Student: The target is the addiction module antitoxin: MESMKLLKTLMSIKRLCVKYEIRVLKEYKKNYKKLTLKEKDLVDEIVYRLSNNETLERKYKDHKLKGEFKELRECHVKPDLLLIYQKQDDKLILTCINIGSHSELF

The starting nanobody is: EVQLVESGGGLVQPGGSLTLSCAASGFFFRRVFLAWYRQAPGKKRELVAGITLDGSTNYMDSVKGRFTISRDNAKNSVYLQMNSLRAEDTAVYYCAARRFFDPSAIYWGQGTLVTVSS

Modelled complex:
């Protein structure tokens, strides 16, 4: 059985491993659960790199969104697996907004 | 699919040492928390030691200074060096992994028995 001390330890370790505090929204969490194991590995790598302020390679097509989503960014974990996120450099917060195919998200 | 296979358990005298190993297979090894748990007969399974993605460690109080967890991402392996073993360390030891971004899902090994007895 896992103890309350373990849960607190895991949350503390999570905050120490990254430069940006990671937040996940409900829709991201819901869609993440549907991903294959390989897809989860791919998106976790990208989120980890972004949360440590790394610049992604060109193939990930990381860019700002327009219009009502102008404070959000999109990158291509795979050609049709898109991560929608917000990175607030002034607050050191990275928020995972959503994950899915283009048709699922737009 | 993630598989975790422990080895290195056995019978050892008090004051002795053992090294436990856990070989993992899967795509995500370098982006998981890794841990050793143990369960003695009639007791709840408890966290012994944990190691993060970047190698930071944490230990239960009773094993600090005696046990060392380490990971080798190139070999997809996690280790527990156990020194100054005591009778109360007798337990089945389990390797475990949790995704950094979904720690509610935990993957378990089958366990390896450690018996500390004179």
């Amino acid at each position: 059985m896992e103890s309350m001390k373990l849960l607190k330890t895991l949350m503390s370790i999570k905050r120490l491993c990254v430069k940006y505090e990671i937040r996940v929204l409900k829709e991201y969490k819901k869609n993440y659960k549907k991903l294959t194991l390989k897809e989860k590995d791919l998106v976790d790598e990208i989120v980890y790199r972004l949360s440590n302020n790394e610049t992604l390679e060109r193939k990930y097509k990381d860019h700002k969104l327009k219009g009502e989503f102008k404070e959000l960014r999109e990158c291509h974990v795979k050609p049709d697996l898109l991560l929608i996120y917000q990175k607030q450099d002034d607050k050191l917060i990275l928020t995972c907004i959503n994950i899915g195919s283009h048709s699922e998200l737009f | 699919e993630v598989q975790l296979v422990e080895s290195g358990g056995g019978l050892v005298q008090p004051g002795g040492s053992l090294t436990l190993s856990c070989a993992a297979s899967g795509f995500f090894f370098r982006r998981v928390f890794l841990a050793w748990y143990r369960q003695a007969p009639g007791k709840k399974r408890e966290l012994v030691a944990g190691i993060t993605l970047d190698g930071s460690t944490n230990y239960m109080d009773s094993v600090k200074g005696r046990f060392t967890i380490s990971r080798d991402n190139a070999k997809n392996s996690v280790y527990l060096q156990m020194n100054s073993l005591r009778a109360e360390d007798t337990a089945v030891y389990y390797c475990a992994a949790r995704r950094f971004f979904d720690p509610s899902a935990i993957y378990w090994g089958q366990g390896t028995l450690v018996t500390v007895s004179s």

Every structure and binding outcome here is a computational prediction, not an assay result.

How does the binder substitution L53→G change predicted binding?

Tutor: It erodes predicted binding. L53, in CDR2, rests against the target's Y48, and with glycine there the binder cannot be placed reliably. Glycine has no side chain to cover the tyrosine ring and makes a loop more flexible, either of which could explain the loss. The starting design remains the running best.

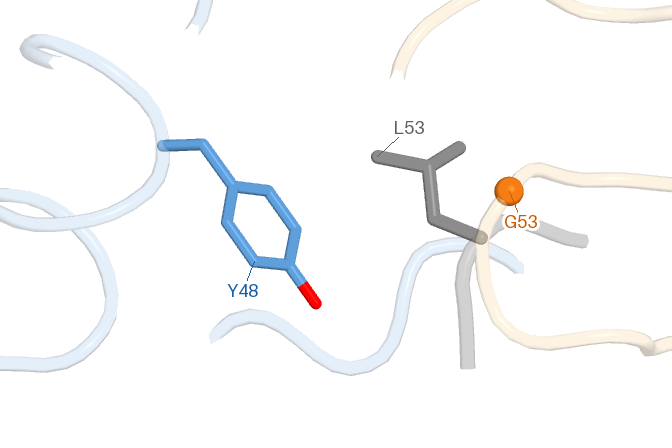
L53→G beside target Y48, with the old side chain in gray, the new residue in orange and the target's residues in blue. These views use one predicted model apiece and draw its polar contacts as dashes; the text follows the consensus of the predictions, so the two can differ.

Student: Should the F27→K mutant be considered a downgrade from the running best?

Tutor: Yes, a predicted downgrade. F27, in CDR1, lies against the target's K38 and D41, while the mutant has no dependable binding position. Lysine might seem a partner for D41, but it gives up a broad, flat ring and brings positive charge near K38.

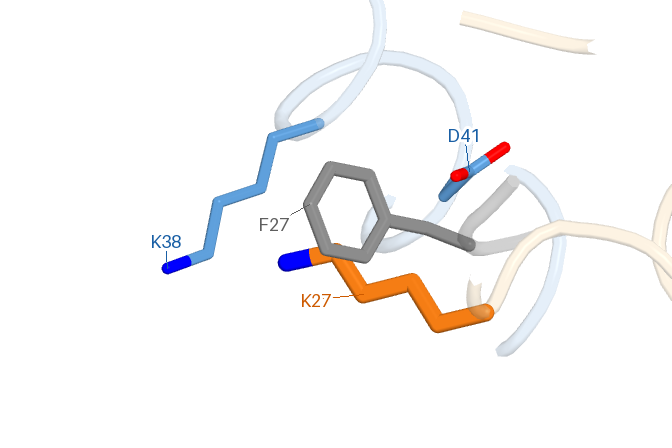
F27→K near target K38 and D41, with the mutant laid onto the earlier design's pose.

Student: True or false: a mutant with T52→F, R99→Y and F101→V would outperform the running best.

Tutor: False, it is expected to underperform. Beforehand, the binder's T52 touches target I13 and C17, its R99 forms salt bridges with target D41 and D44, and its F101 sits among target I22, D44, V47 and Y48. The mutant's placement is uncertain. Losing a positive charge beside those aspartates is a plausible cost, but the substitutions cannot be judged separately.

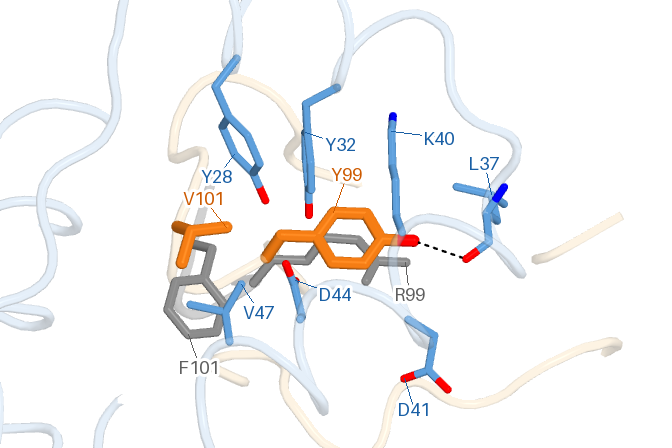
F101→V and R99→Y, with target residues including Y32, D41, D44 and V47.

Student: What does Y107→R do to binding?

Tutor: It weakens predicted binding. Y107, in CDR3, only grazes the target's L37, yet with arginine no convincing complex emerges. So light a contact does not explain the result.

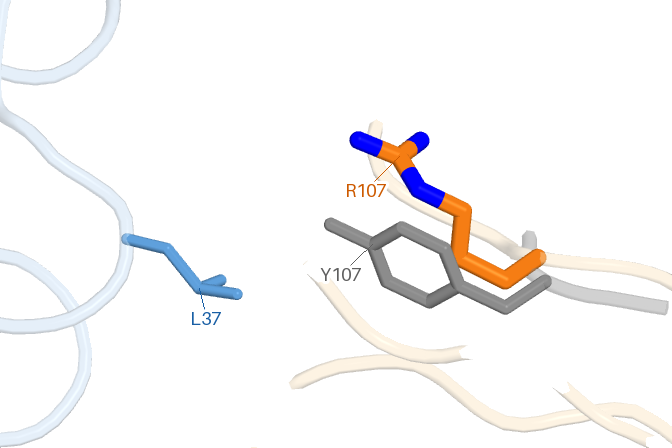
Y107→R next to target L37.

Student: Is combining F27→N, F33→Y and D102→A a step down?

Tutor: Yes, it is computed to be a step down. In the running best, binder F27 meets target K38 and D41, binder F33 meets target K14, and binder D102 meets target Y32. The mutant removes a ring, adds a hydroxyl and deletes a charge all at once. Its docking is too uncertain to show new contacts, and the blame cannot be divided.

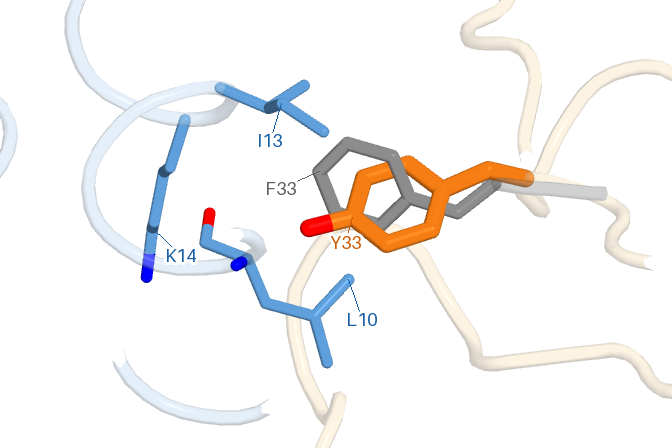
F33→Y near target L10, I13 and K14, with the mutant laid onto the earlier design's pose.

Student: True or false: R30→T, T52→I and R98→W together would beat the running best.

Tutor: False, the two are predicted to roughly tie. Binder position 30 loses its salt bridge with target E45, isoleucine at 52 keeps threonine's contacts with target I13 and C17, and tryptophan at 98 reaches target L10, where arginine has no steady partner. Added nonpolar contact may offset the lost charge pair, or each may matter little. None is carried forward.

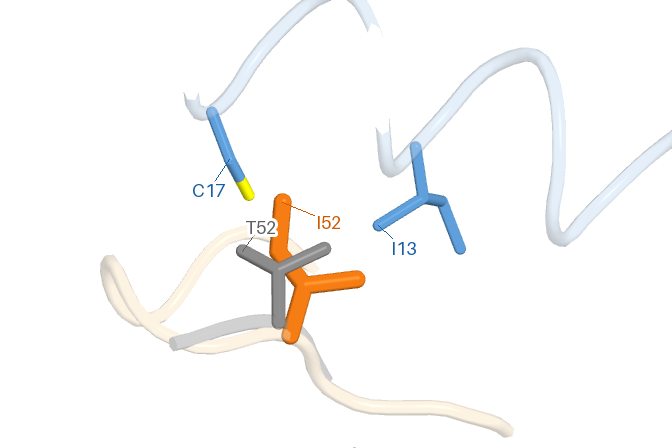
T52→I beside target I13 and C17.

Student: Briefly, how does F27→E affect binding?

Tutor: It erodes modelled binding. The ring that leans on target K38 and D41 is gone, and the binder finds no well-defined position. Since lysine and glutamate each do worse alone, the likelier problem is loss of the hydrophobic ring, whichever charge replaces it.

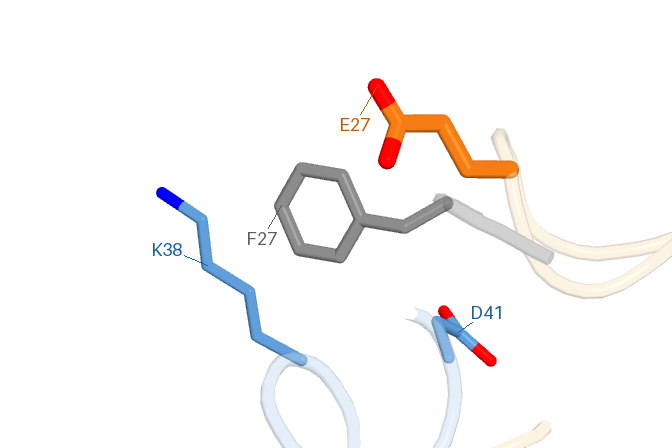
F27→E beside target K38 and D41.

Student: Would a mutant with R31→I, F33→H and F101→L count as a downgrade?

Tutor: Yes, the prediction is a downgrade. Binder R31 pairs with the charge of target E45 and lies along Y48, while binder F33 touches target K14 and binder F101 contacts target I22, D44, V47 and Y48. Isoleucine cannot keep that salt bridge, but with simultaneous changes and no trustworthy structure, no single substitution is shown to be harmful.

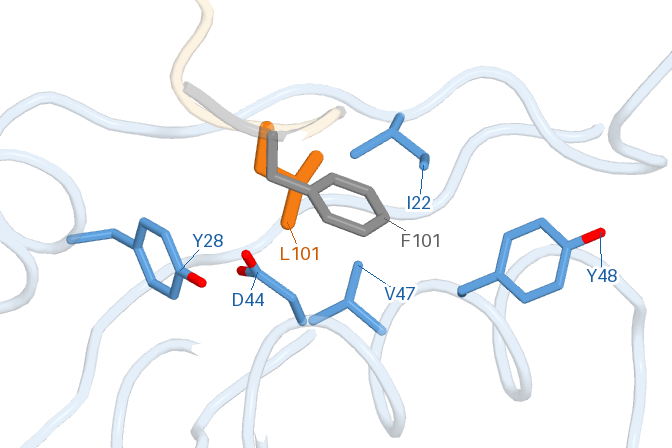
F101→L among target I22, Y28, D44, V47 and Y48.

Student: True or false: the A105→T mutant would outperform the running best.

Tutor: True, it is predicted to outperform it. Neither alanine nor threonine at this CDR3 position holds a steady contact with the target here, so the contacts do not explain the gain. An effect on loop shape is possible, though only a guess. This mutant becomes the running best.

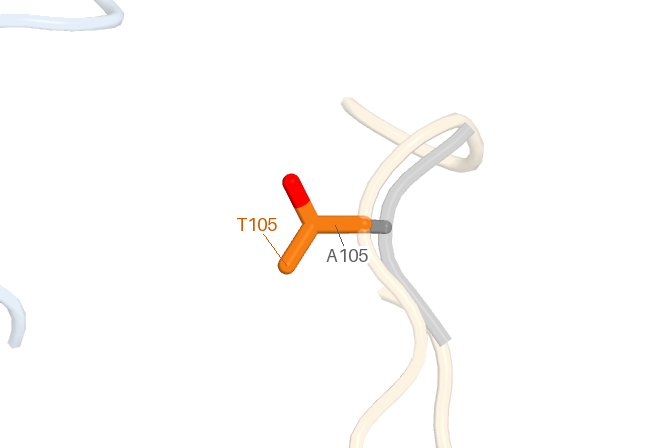
A105→T, with no target residue close enough to be drawn.

Student: On that background, how does F101→L alone change binding?

Tutor: It boosts predicted binding. Phenylalanine contacts target K14, I22, D44, V47 and Y48 in the running best. Leucine keeps D44 and V47, picks up Y32, and the binder shifts. Its F33, L53 and F100 all gain contact with target L16, while its F33, T52 and N58 leave target L10, I13 and T9, respectively.

The smaller hydrophobic side chain may let the loops settle more favorably around L16. This suggests that the earlier mutant containing leucine suffers from its other substitutions, although the background also differs. F101→L joins A105→T in the running best.

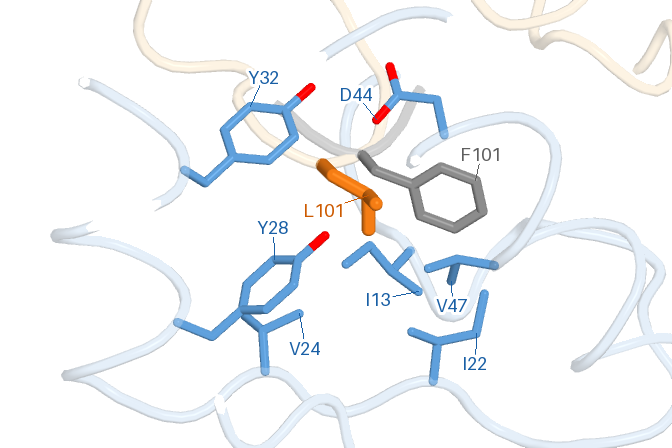
F101→L with target residues including I22, Y32, D44 and V47.

Student: Is P103→A a downgrade from that design?

Tutor: No, essentially a lateral move in the predictions. The CDR3 proline brushes target M11, whereas alanine meets target K8. Binder Y37 gains contact with target L7, and binder Y37 and R98 hydrogen-bond to the backbone of target S3 and M11, respectively. In exchange, binder L47 leaves L7, and binder D102 and S104 lose their bonds to target K33. The gains and losses seem to cancel, and proline stays.

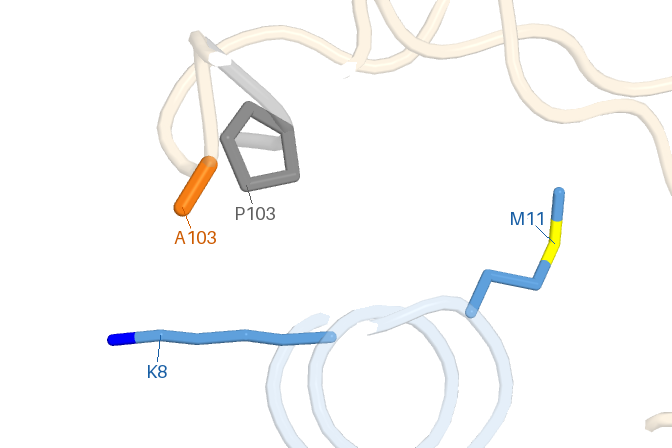
P103→A near target K8 and M11.

Student: True or false: L101→I would improve on the running best.

Tutor: False, it is computed to underperform. Isoleucine still touches target Y32 and D44 but trades V47 for V24. Binder S104 also loses its hydrogen bond to target K33, although binder L47 gains a backbone hydrogen bond to target S3 and binder P103 settles against target M11. The two side chains are the same size, so isoleucine's branching nearer the backbone probably fits less well. Leucine is kept.

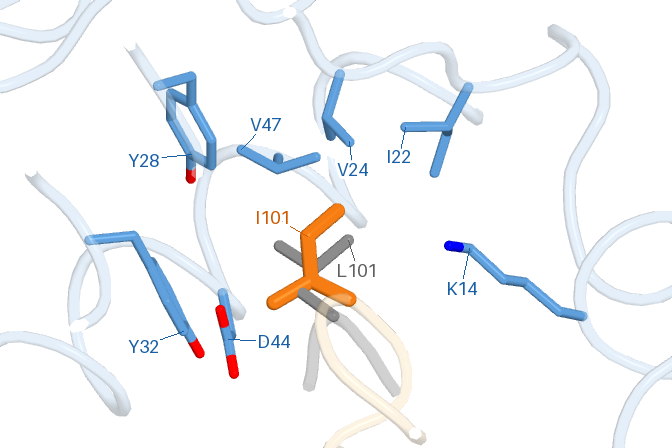
L101→I with target residues including V24, Y32, D44 and V47.

Student: What is the effect of D102→Q on binding?

Tutor: It sharply erodes predicted binding. Aspartate lies against target Y32 and forms a salt bridge with target K33, while neutral glutamine keeps only the Y32 contact. Nearby, binder S104 lets go of K33 and binder L101 loses target Y32 and D44, though binder F33 regains target L10. The short acidic side chain appears to hold this stretch of CDR3 in place, and D102 stays.

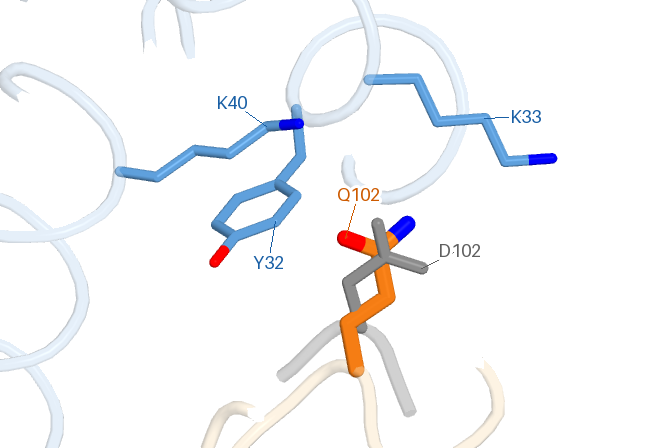
D102→Q beside target Y32, K33 and K40.

Student: Should L53→S, F100→L and T105→I together be considered a downgrade?

Tutor: Yes, a large predicted downgrade. Binder L53 and F100 both press against target L16 and Y48, with F100 also reaching target D44, while binder T105 just skims target K33. The mutant has no reliable bound arrangement. Shrinking both side chains on one hydrophobic patch is a plausible cause, but isoleucine at 105 may contribute too.

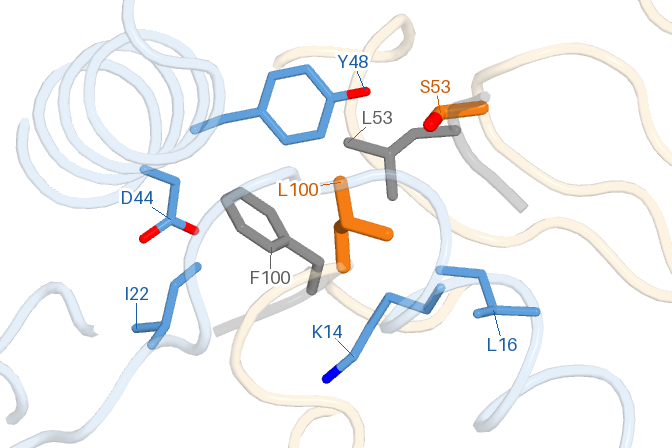
F100→L and L53→S, with target residues including L16, D44 and Y48.

Student: True or false: a mutant with F28→N, T57→V and S104→D would outperform the running best.

Tutor: True, it is expected to outperform it. Asparagine at 28 keeps phenylalanine's contact and backbone hydrogen bond with target D41. Valine at 57 drops faint contacts with target L10 and R15, and aspartate at 104 gives up serine's hydrogen bond to target K33. Elsewhere, binder L101 gains target V43, and binder D61 comes near target E2, a like charge that would normally repel. These contacts do not clearly explain the gain, and no substitution can take the credit alone. All three enter the running best.

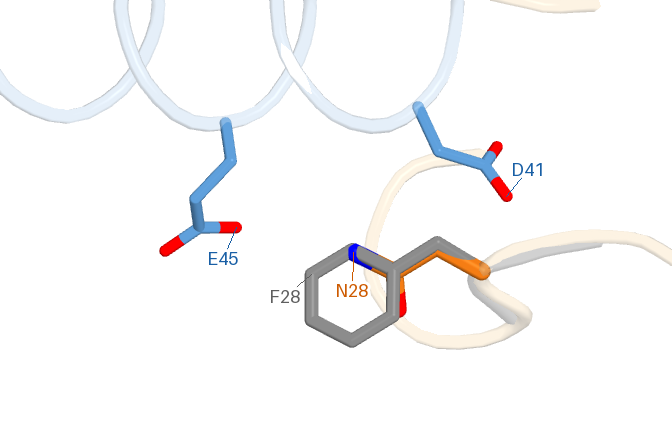
F28→N near target D41 and E45.

Student: Is a mutant with N58→Q, R99→E and T105→W a step down from there?

Tutor: Yes, a steep one in the predictions. Binder N58 touches target L6 and L10, and binder T105 now hydrogen-bonds to target K33. Binder R99 lies along target Y32 and K40 and forms salt bridges with D41 and D44. The mutant cannot be positioned with confidence. Glutamate facing those aspartates should be repelled, which makes it a natural suspect, though the bulky tryptophan and longer glutamine are not ruled out. The running best stands.

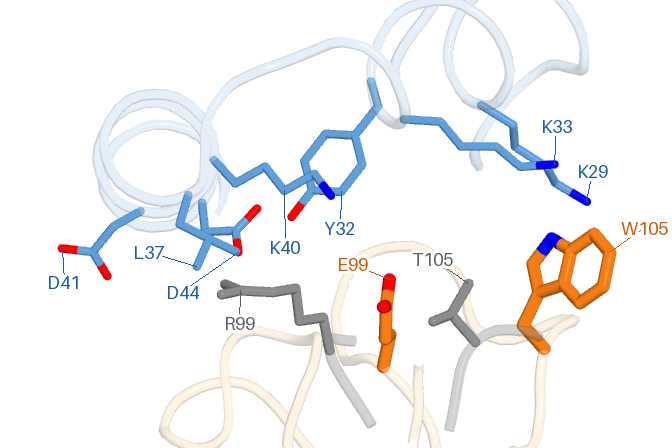
R99→E and T105→W, with target residues including K33, D41 and D44.

Student: True or false: N28→L would bind the target better than the running best.

Tutor: False, the two are modelled as about equal. Leucine keeps the same contact and backbone hydrogen bond with target D41. Binder R30 gains a salt bridge with target E45, while binder L101 loses target V43 and binder T105 loses its bond to target K33. A backbone bond needs no particular side chain, which may explain the tolerance at 28. Asparagine stays.

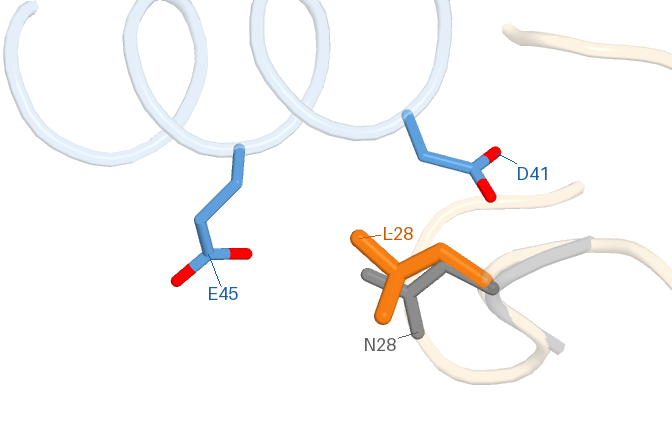
N28→L near target D41 and E45.

Student: How do G26→M, D54→N and Y107→K together change binding?

Tutor: They greatly erode predicted binding. Binder positions 26 and 107 lose their light touches on target L37, and 107 also leaves target K40. Asparagine at 54 keeps the hydrogen bond to the backbone of target C17 and adds one to target Y48, but no longer nestles against C17. Binder N28, R98 and P103 gain contacts with target E45, M11 and K29, respectively.

However, the salt bridges from binder R99 to target D44 and from binder D102 to target K33 disappear, as does binder L101's contact with target V43. Those CDR3 losses may outweigh the additions, though which substitution causes them is unclear. None is kept.

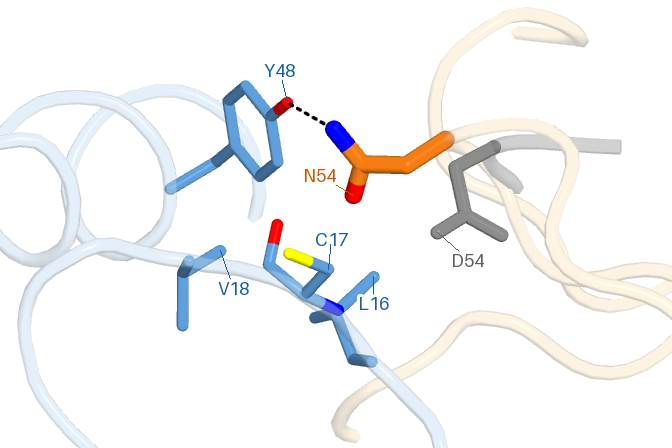
D54→N with target L16, C17, V18 and Y48.

Student: Which design ranks highest overall?

Tutor: The one carrying F28→N, T57→V, F101→L, S104→D and A105→T. It is predicted to bind far better than the start, with moderate confidence in its modelled interface.

Its sequence is: EVQLVESGGGLVQPGGSLTLSCAASGFNFRRVFLAWYRQAPGKKRELVAGITLDGSVNYMDSVKGRFTISRDNAKNSVYLQMNSLRAEDTAVYYCAARRFLDPDTIYWGQGTLVTVSS

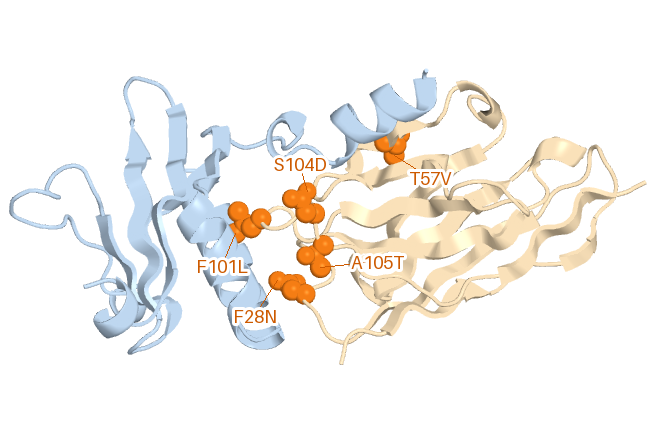
The whole final complex, with the target pale blue, the binder pale orange and side chains that differ from the start as orange spheres.

Student: What does this target want from a binder?

Tutor: The predictions favor a CDR3 that combines matched charges with hydrophobic fit. The clearest evidence, from single substitutions, supports aspartate at 102 facing target K33, and leucine at 101, in preference to phenylalanine or isoleucine, against target Y32, D44 and V47. Threonine is favored over alanine at 105, for less clear reasons. Outside CDR3, the predictions favor keeping leucine at 53 on target L16 and Y48, and phenylalanine at 27.

Arginine at 99 facing target D41 and D44, phenylalanine at 100 on target L16 and Y48, and arginine at 31 facing target E45 also appear to carry the interface, although they change only in combinations. Position 28 is more forgiving, with its backbone bond to target D41 surviving different side chains.

The things to avoid are a charge at 27, glycine at 53, arginine in place of tyrosine at 107, loss of the negative charge at 102 and, probably, loss of the positive charge at 99. New contacts elsewhere bring no predicted gain in the mutants that break the CDR3 salt bridges.